The starting design is a nanobody against a DUF5615 family PIN-like protein from Bacteroidota, and it rests mainly on target loops through CDR2 and CDR3. All structures and binding outcomes here come from computation, not experiment. Residues are numbered sequentially along each chain, not by an antibody scheme.

Target: MKLLLDENLPKRLKSDLINHEVYTSAEMNWAGVTNGKLLELLVANNFDALLTFDKNLQYQQNFKHYSISVLVLTASDNRYQTLKPLMEKVKQLLVGDLSPGPIEVNLQ

Starting design: QVQLQESGGGLVQAGGSLRVSCAASGRTFSLKATAWFRQAPGKEREFLAAMLRHDKTDYGDSVRGRFTISRDYAKNSVDLQLDGLRPEDTAVYYCAAVSRPVRVDRAELYDYWGQGTQVTVSS

The two are predicted to dock like this:
């Protein structure tokens, strides 16, 4: 899959996703863009999914009419060591048929 | 490598109902979205509804509540139930599909198109 790591995720997570084509917002020069603009850019550049940290994307109207999947990693903070345990669930979701829109990923 | 065929159009009186069907053939398991659009003479194509993976749906604002999109698994079709029809609903109804994530209300993002089926609503 072609995946974007949002700017609020540690770049080190790329090392857990070696079977995928993974870019960061910084590598794409998309840091600081609005969520609506980010979704436009993802569609225009043929991305399959967005990975992000933070619940707020789930409630934003910018998702209206977008079918791209957004994996929302939920944990106490966004440090690599805190997020690493979620990556097995992320990898399992990525081999399956992803639901459109936001998908909550947590330890439960 | 996907073919789409619309059916079920016709003439109906105002207030009536009609069901249009989009039959898909070929490599249909790869489809991420199948949508219905319509186009009246002299107007741009208008987004009506989309069927996504996991039976998720999306509707255009002008038809929410009157039109219902559904999937018929046995026929491998995506159907649009048109209720409460008005003369201004008269148009050619088009089925479209795409195998990648898109903004579903943007017709230019769809790769596969049917030939269309005419719906005519008389007063």
């Amino acid at each position: 899959m072609k995946l974007l790591l949002d700017e609020n995720l540690p770049k080190r997570l790329k090392s857990d996703l070696i079977n995928h084509e993974v870019y960061t917002s910084a590598e794409m020069n998309w840091a600081g863009v609005t969520n609506g603009k980010l979704l436009e850019l993802l569609v225009a550049n043929n991305f399959d999914a967005l990975l992000t940290f933070d619940k707020n994307l789930q409630y934003q109207q910018n998702f209206k009419h977008y079918s791209i999947s957004v994996l929302v990693l939920t944990a106490s903070d966004n440090r690599y060591q805190t997020l690493k345990p979620l990556m097995e669930k992320v990898k399992q979701l990525l081999v399956g048929d992803l639901s459109p829109g936001p998908i909550e990923v947590n330890l439960q | 490598q996907v073919q789409l065929q619309e059916s079920g159009g016709g003439l109906v009186q105002a207030g009536g109902s009609l069901r249009v069907s989009c039959a898909a053939s070929g490599r249909t398991f790869s489809l991420k979205a199948t949508a219905w659009f319509r186009q009246a003479p002299g107007k741009e194509r208008e987004f009506l509804a989309a069927m996504l993976r996991h039976d998720k749906t999306d509707y255009g604002d002008s038809v929410r509540g009157r039109f219902t999109i559904s999937r018929d698994y046995a026929k491998n079709s995506v159907d649009l139930q048109l209720d409460g029809l008005r003369p201004e609903d008269t148009a050619v109804y088009y089925c479209a599909a795409v195998s990648r994530p898109v903004r579903v209300d943007r017709a230019e993002l769809y790769d596969y198109w049917g030939q269309g089926t005419q719906v005519t609503v008389s007063s």

CDR3 runs alongside target H65 to S67, pairing backbone to backbone through V102 and V104. CDR2 reaches target D97 to P100, while its D58 hydrogen-bonds to target H65. Framework D61 forms a salt bridge with target K64.

Trial 1 makes R100->K/D105->Y/L109->N in CDR3, where D105 rests against target H65, and R100 and L109 graze target N46 and V43, respectively. What these swaps produce is much weaker predicted binding. The variant has no reliable pose, so contacts cannot explain the loss.

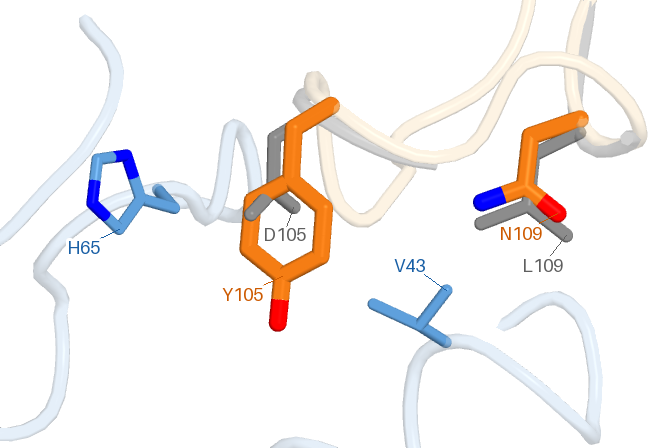
D105->Y/L109->N near target V43 and H65, with old side chains gray, new ones orange and target residues blue. Here and below, any dashes link polar atoms that lie close in one sampled model; some don't hold up in repeat predictions, and the text doesn't count them.

Trial 2, D58->T, replaces the aspartate that hydrogen-bonds to both the backbone and side chain of target H65. The prediction is that binding is sharply down. T58 bonds to the backbone of target K64 instead, and the D61 salt bridge disappears. The carboxylate's two-point hold on the histidine probably helps position the binder.

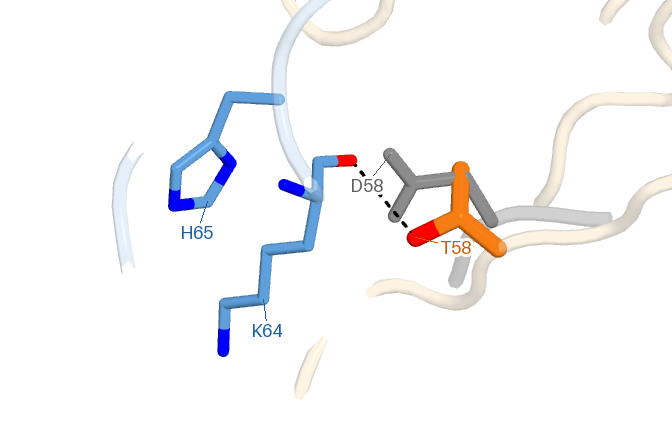
D58->T beside target K64 and H65.

Trial 3 is H54->Y/K56->L in CDR2, where H54 hydrogen-bonds to target D97 and K56 to target S99. The computed call is worse. Y54 keeps a bond to the backbone of target D97 but none to its side chain, and L56 only leans on target P100. Lost polar contacts may matter, but neither swap is isolated.

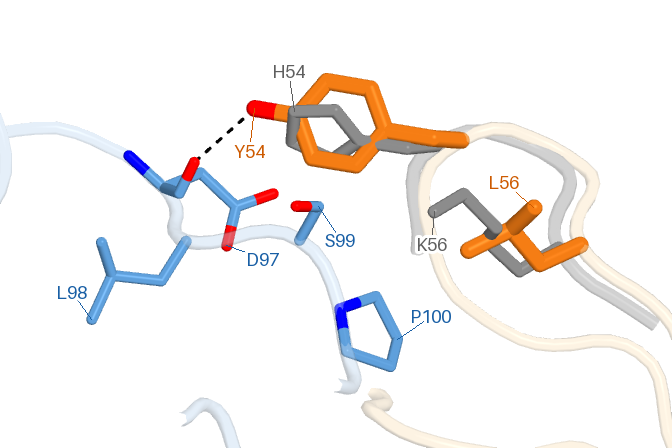
H54->Y/K56->L beside target D97 to P100.

Trial 4 makes K32->P/P101->N/V102->I. K32 in CDR1 has no steady contact, P101 lies against target D48 and I68, and V102 pairs with target S67. Under these swaps, predicted binding is better, and all three are carried forward. N101 hydrogen-bonds to target S67 and the backbone of target F47, I102 keeps the pairing, and P32 brushes target S67. The asparagine's bonds, which proline's side chain cannot make, plausibly contribute, though the credit is shared. K56 loses its bond to target S99.

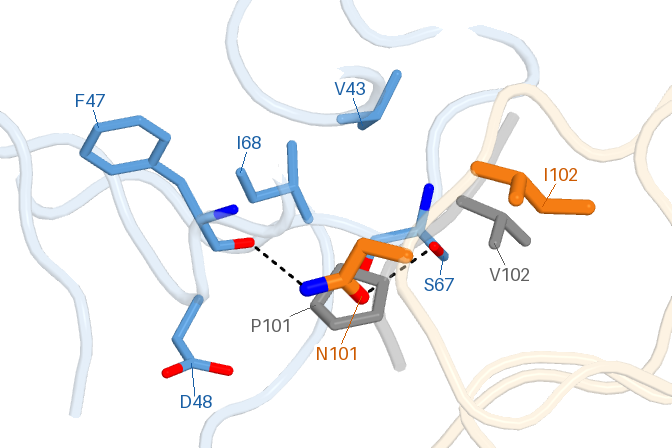
P101->N/V102->I among target V43, F47, D48, S67 and I68.

Trial 5, V104->T, changes a valine that rests on target H65 and pairs with its backbone. The swap is computed to be inconsequential and is not kept. T104 retains the pairing, adds a bond to that backbone and also touches target Y66 and S67. The extra bond may only repay the cost of taking a hydroxyl out of water.

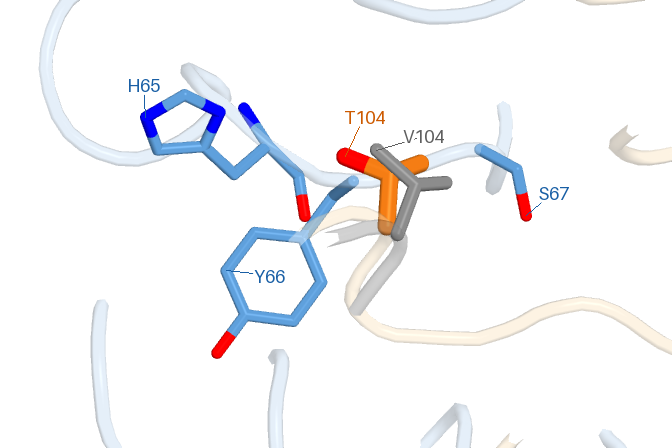
V104->T beside target H65, Y66 and S67.

Trial 6, H54->L, replaces a histidine that now bonds to the backbone of target D97 and lies against D97 to S99. This swap produces tighter predicted binding and joins the best design so far. L54 covers target D97 and S99 without a hydrogen bond, R53 loses its salt bridge to target D97, and V104 gains contact with target S67. A nonpolar fit seems to be worth more here than those polar links.

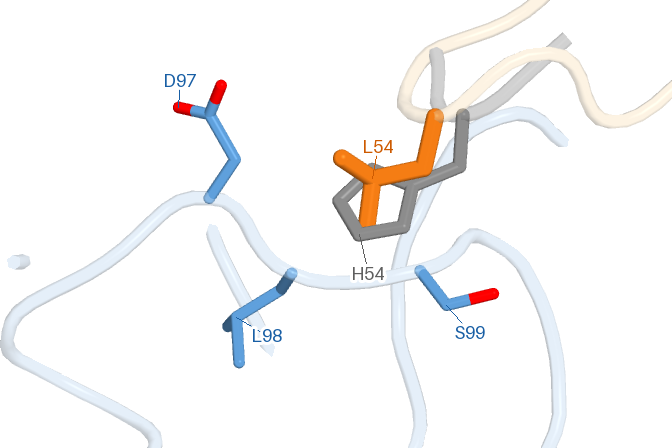
H54->L beside target D97, L98 and S99.

Trial 7 is L52->P/N101->G. L52 sits against target P100, and N101 bonds to target F47 and S67. The call is that predicted binding is far down, and no dependable pose emerges. Proline could distort CDR2, while glycine removes the bonding amide and may loosen CDR3.

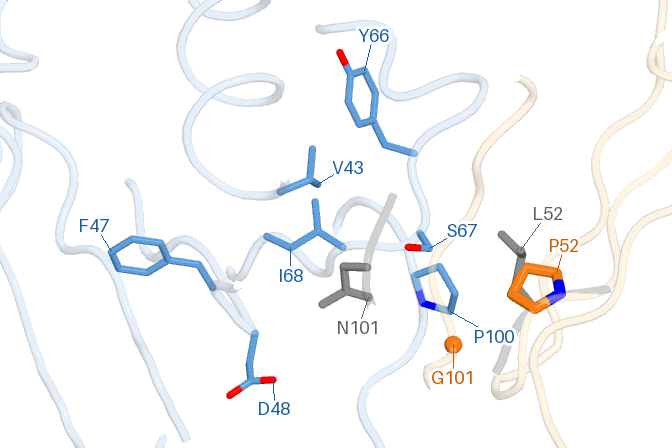
L52->P/N101->G laid onto the earlier design's pose, near target F47, S67, I68 and P100.

Trial 8, L52->I/V104->I, alters the residues lying against target P100 and target H65, respectively. The modelled result is far worse. Both isoleucines keep their predecessors' contacts and R53 gains hydrogen bonds, but D58 loses its bond to the backbone of target H65. The altered shapes may nudge the binder off that hold.

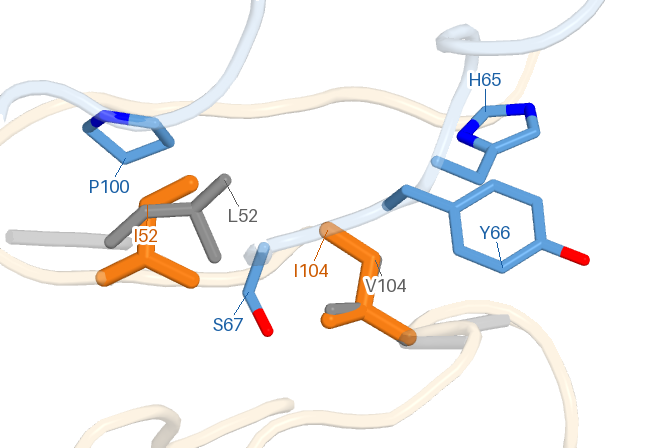
L52->I/V104->I near target H65, Y66, S67 and P100.

Trial 9 makes L52->M/T57->P in CDR2, where L52 touches target P100 and T57 has no steady contact. With this pair, predicted binding is better, and both swaps are kept. M52 spans target S67 and P100, and K56 gains a bond to the backbone of target P100, although V104 loses touch with target S67. Flexible methionine may fit better, or P57, still without steady contact, may stiffen the loop.

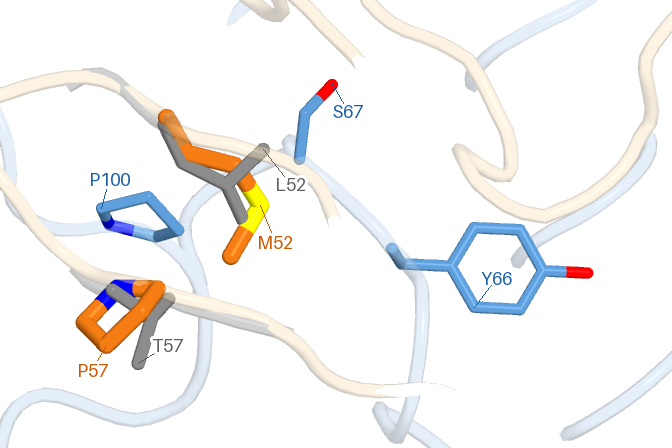
L52->M/T57->P near target Y66, S67 and P100.

Trial 10, D58->T/N101->L, replaces the hydrogen-bonding partners of target H65 and of target F47 and S67. The computed verdict is strongly detrimental. T58 bonds to the side chain of target H65 but not its backbone, and L101 lies against target D48, S67 and I68 without hydrogen bonds. D58->T was already costly alone, so the leucine's share is uncertain.

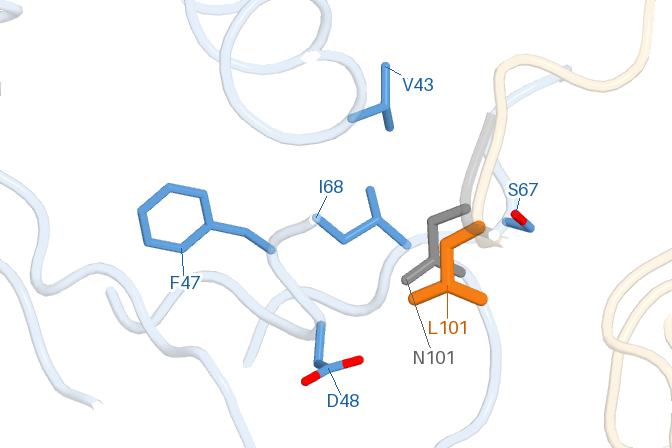
N101->L among target V43, F47, D48, S67 and I68.

Trial 11 is N101->S/D105->L, changing the asparagine bonded to target F47 and S67 and the aspartate against target H65. What results is much weaker predicted binding, with no trustworthy pose. Serine may be too short to bridge the asparagine's partners, and leucine may suit the histidine less well than an acid does.

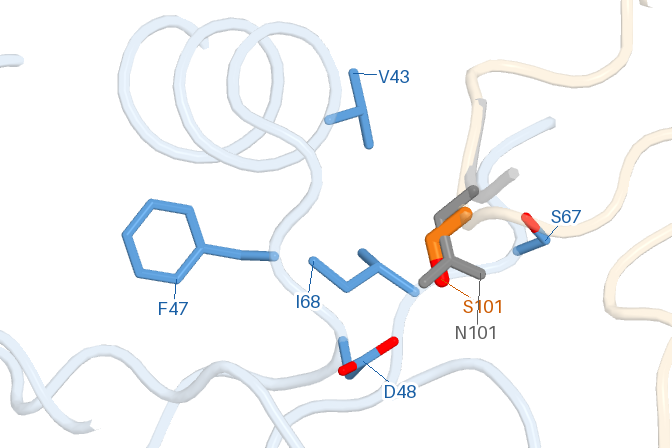
N101->S among target V43, F47, D48, S67 and I68.

Trial 12 makes P32->I/D58->Y. P32 grazes target S67, and D58 holds target H65. Here the prediction is that binding is steeply down. I32 still only grazes, while Y58 lies on target K64 and H65 without hydrogen bonds. The D61 salt bridge and the D105 contact vanish, suggesting that the bulky ring displaces its neighbors.

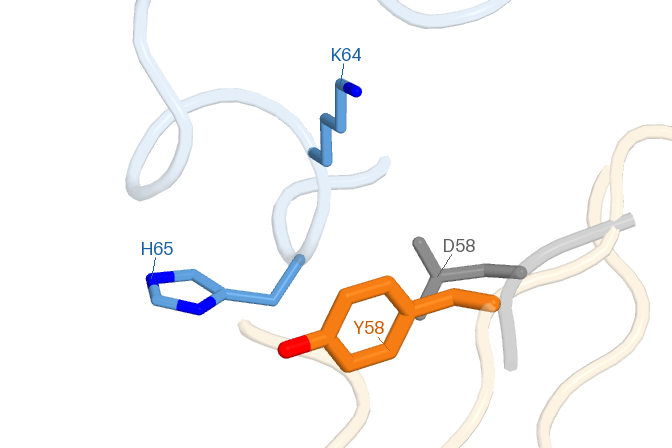
D58->Y beside target K64 and H65.

Trial 13, L54->Q/N101->Y, changes the leucine on target D97 and S99 and the asparagine bonded to target F47 and S67. The computed call is much worse. Q54 bonds to the backbone of target D97 and R53 regains its salt bridge, but Y101 makes no hydrogen bonds and K56 loses its bond to target P100. Polar links to target D97 apparently cannot make up for these losses.

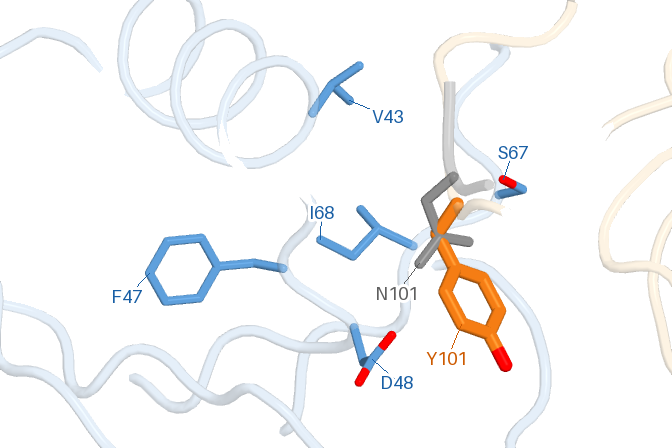
N101->Y among target V43, F47, D48, S67 and I68.

Trial 14 is K56->S/I102->V/R103->P. K56 bonds to the backbone of target P100, I102 pairs with target S67, and R103 lies along target H65 and Y66. Under these swaps, predicted binding is far worse. V102 keeps the pairing, and both it and P103 touch target V43. However, S56 loses the lysine's bond, P103 leaves target H65, and D58 loses its backbone bond there. A weakened hold on the histidine is one plausible cause.

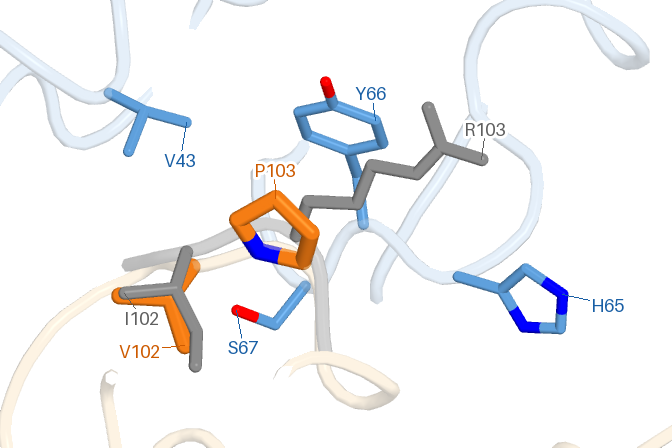
I102->V/R103->P beside target V43, H65, Y66 and S67.

Trial 15, V104->Y/D105->S, changes two residues that rest on target H65. The modelled verdict is severely detrimental, and the pose cannot be placed reliably. Tyrosine may be too large for a site where valine and threonine fit, though the serine could also contribute.

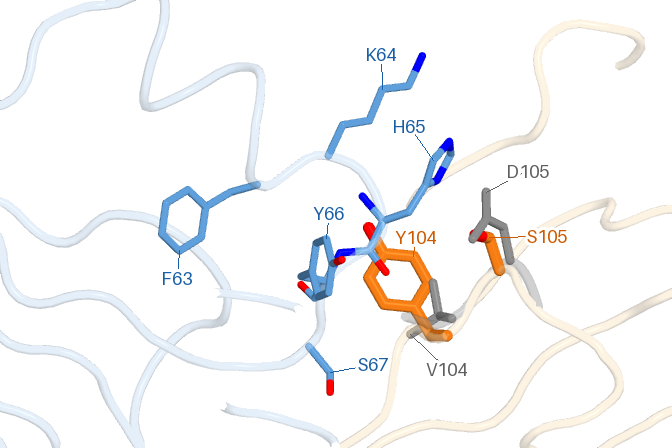
V104->Y/D105->S laid onto the earlier design's pose, near target F63 to S67.

Trial 16, M52->L/N101->P/I102->V, restores three starting residues. M52 touches target S67 and P100, N101 bonds to target F47 and S67, and I102 pairs with target S67. The reversion produces far weaker predicted binding. L52 and V102 keep the same contacts, whereas P101 merely rests on target D48 and I68, making the lost asparagine bonds the likeliest cause.

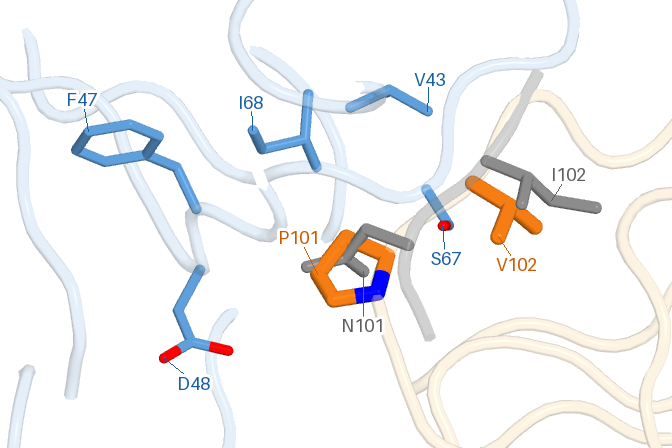
N101->P/I102->V among target V43, F47, D48, S67 and I68.

Trial 17, D58->N/R103->M/V104->T, changes three residues that all touch target H65. The call is that predicted binding is heavily down, with no credible pose. V104->T alone made little difference earlier, so suspicion falls on the two swaps that remove charges, although they are not separated.

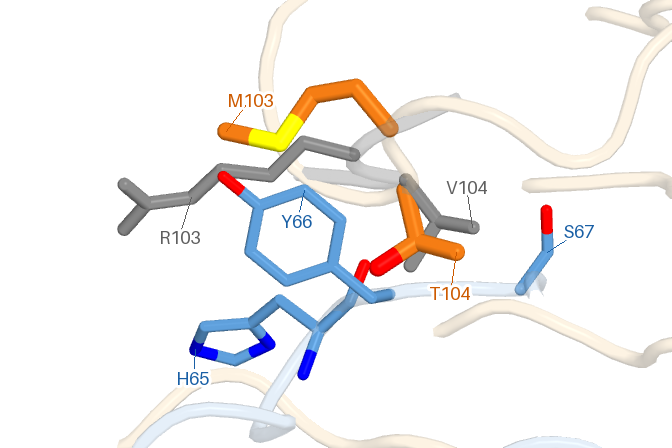
R103->M/V104->T laid onto the earlier design's pose, near target H65, Y66 and S67.

Trial 18, N101->T, changes only the asparagine that bonds to target F47 and S67. The prediction is far worse. T101 touches target S67 and I68 but makes neither bond. This isolated swap suggests that polarity alone is not enough, and that the site needs the reach and geometry of asparagine's amide.

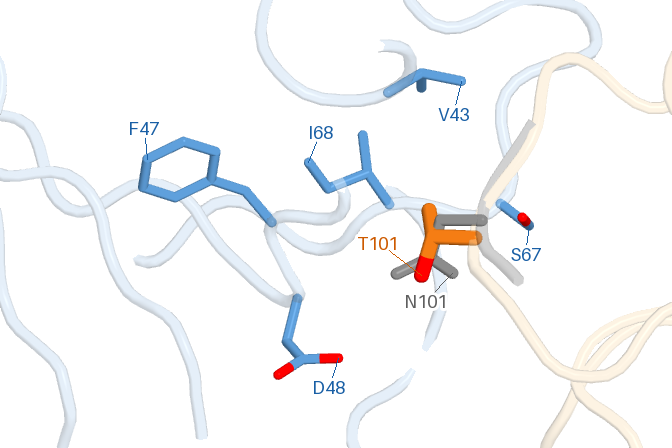
N101->T among target V43, F47, D48, S67 and I68.

The best design overall is that of trial 9, carrying K32->P/L52->M/H54->L/T57->P/P101->N/V102->I. It is predicted to bind far better than the start, with a confidently modelled interface.

Final design: QVQLQESGGGLVQAGGSLRVSCAASGRTFSLPATAWFRQAPGKEREFLAAMMRLDKPDYGDSVRGRFTISRDYAKNSVDLQLDGLRPEDTAVYYCAAVSRNIRVDRAELYDYWGQGTQVTVSS

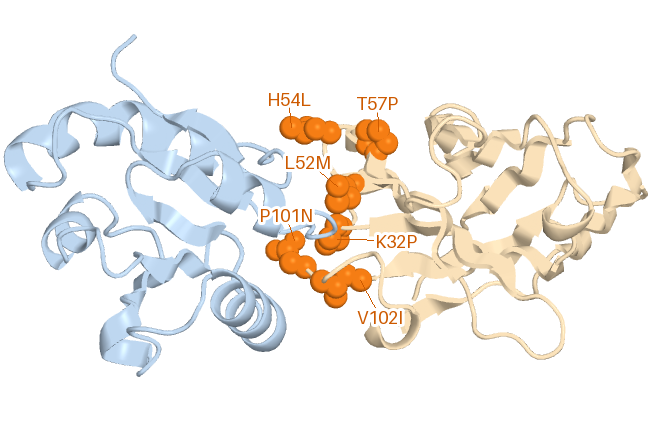
The final complex, with the target pale blue, the binder pale orange and side chains that differ from the start as orange spheres.

The predictions favor a binder that pairs its backbone with target H65 and S67 through positions 104 and 102, with two polar anchors alongside. These are D58, holding both backbone and side chain of target H65, and N101, bridging target F47 and S67. Position 104 suits a small branched residue, valine or threonine. Against target D97 to P100, the predictions favor nonpolar leucine at 54 and, together with P57, methionine at 52, while K56 reaches the target backbone. The salt bridge from R53 to target D97 appears dispensable.

The predictions argue against replacing D58 or N101, whether with shorter, greasier or aromatic residues. They also disfavor bulk at 104, proline at 52 and changes to R103 or D105, although that evidence comes only from combined swaps. Extra hydrogen bonds elsewhere bring no predicted gain in variants that disturb either anchor.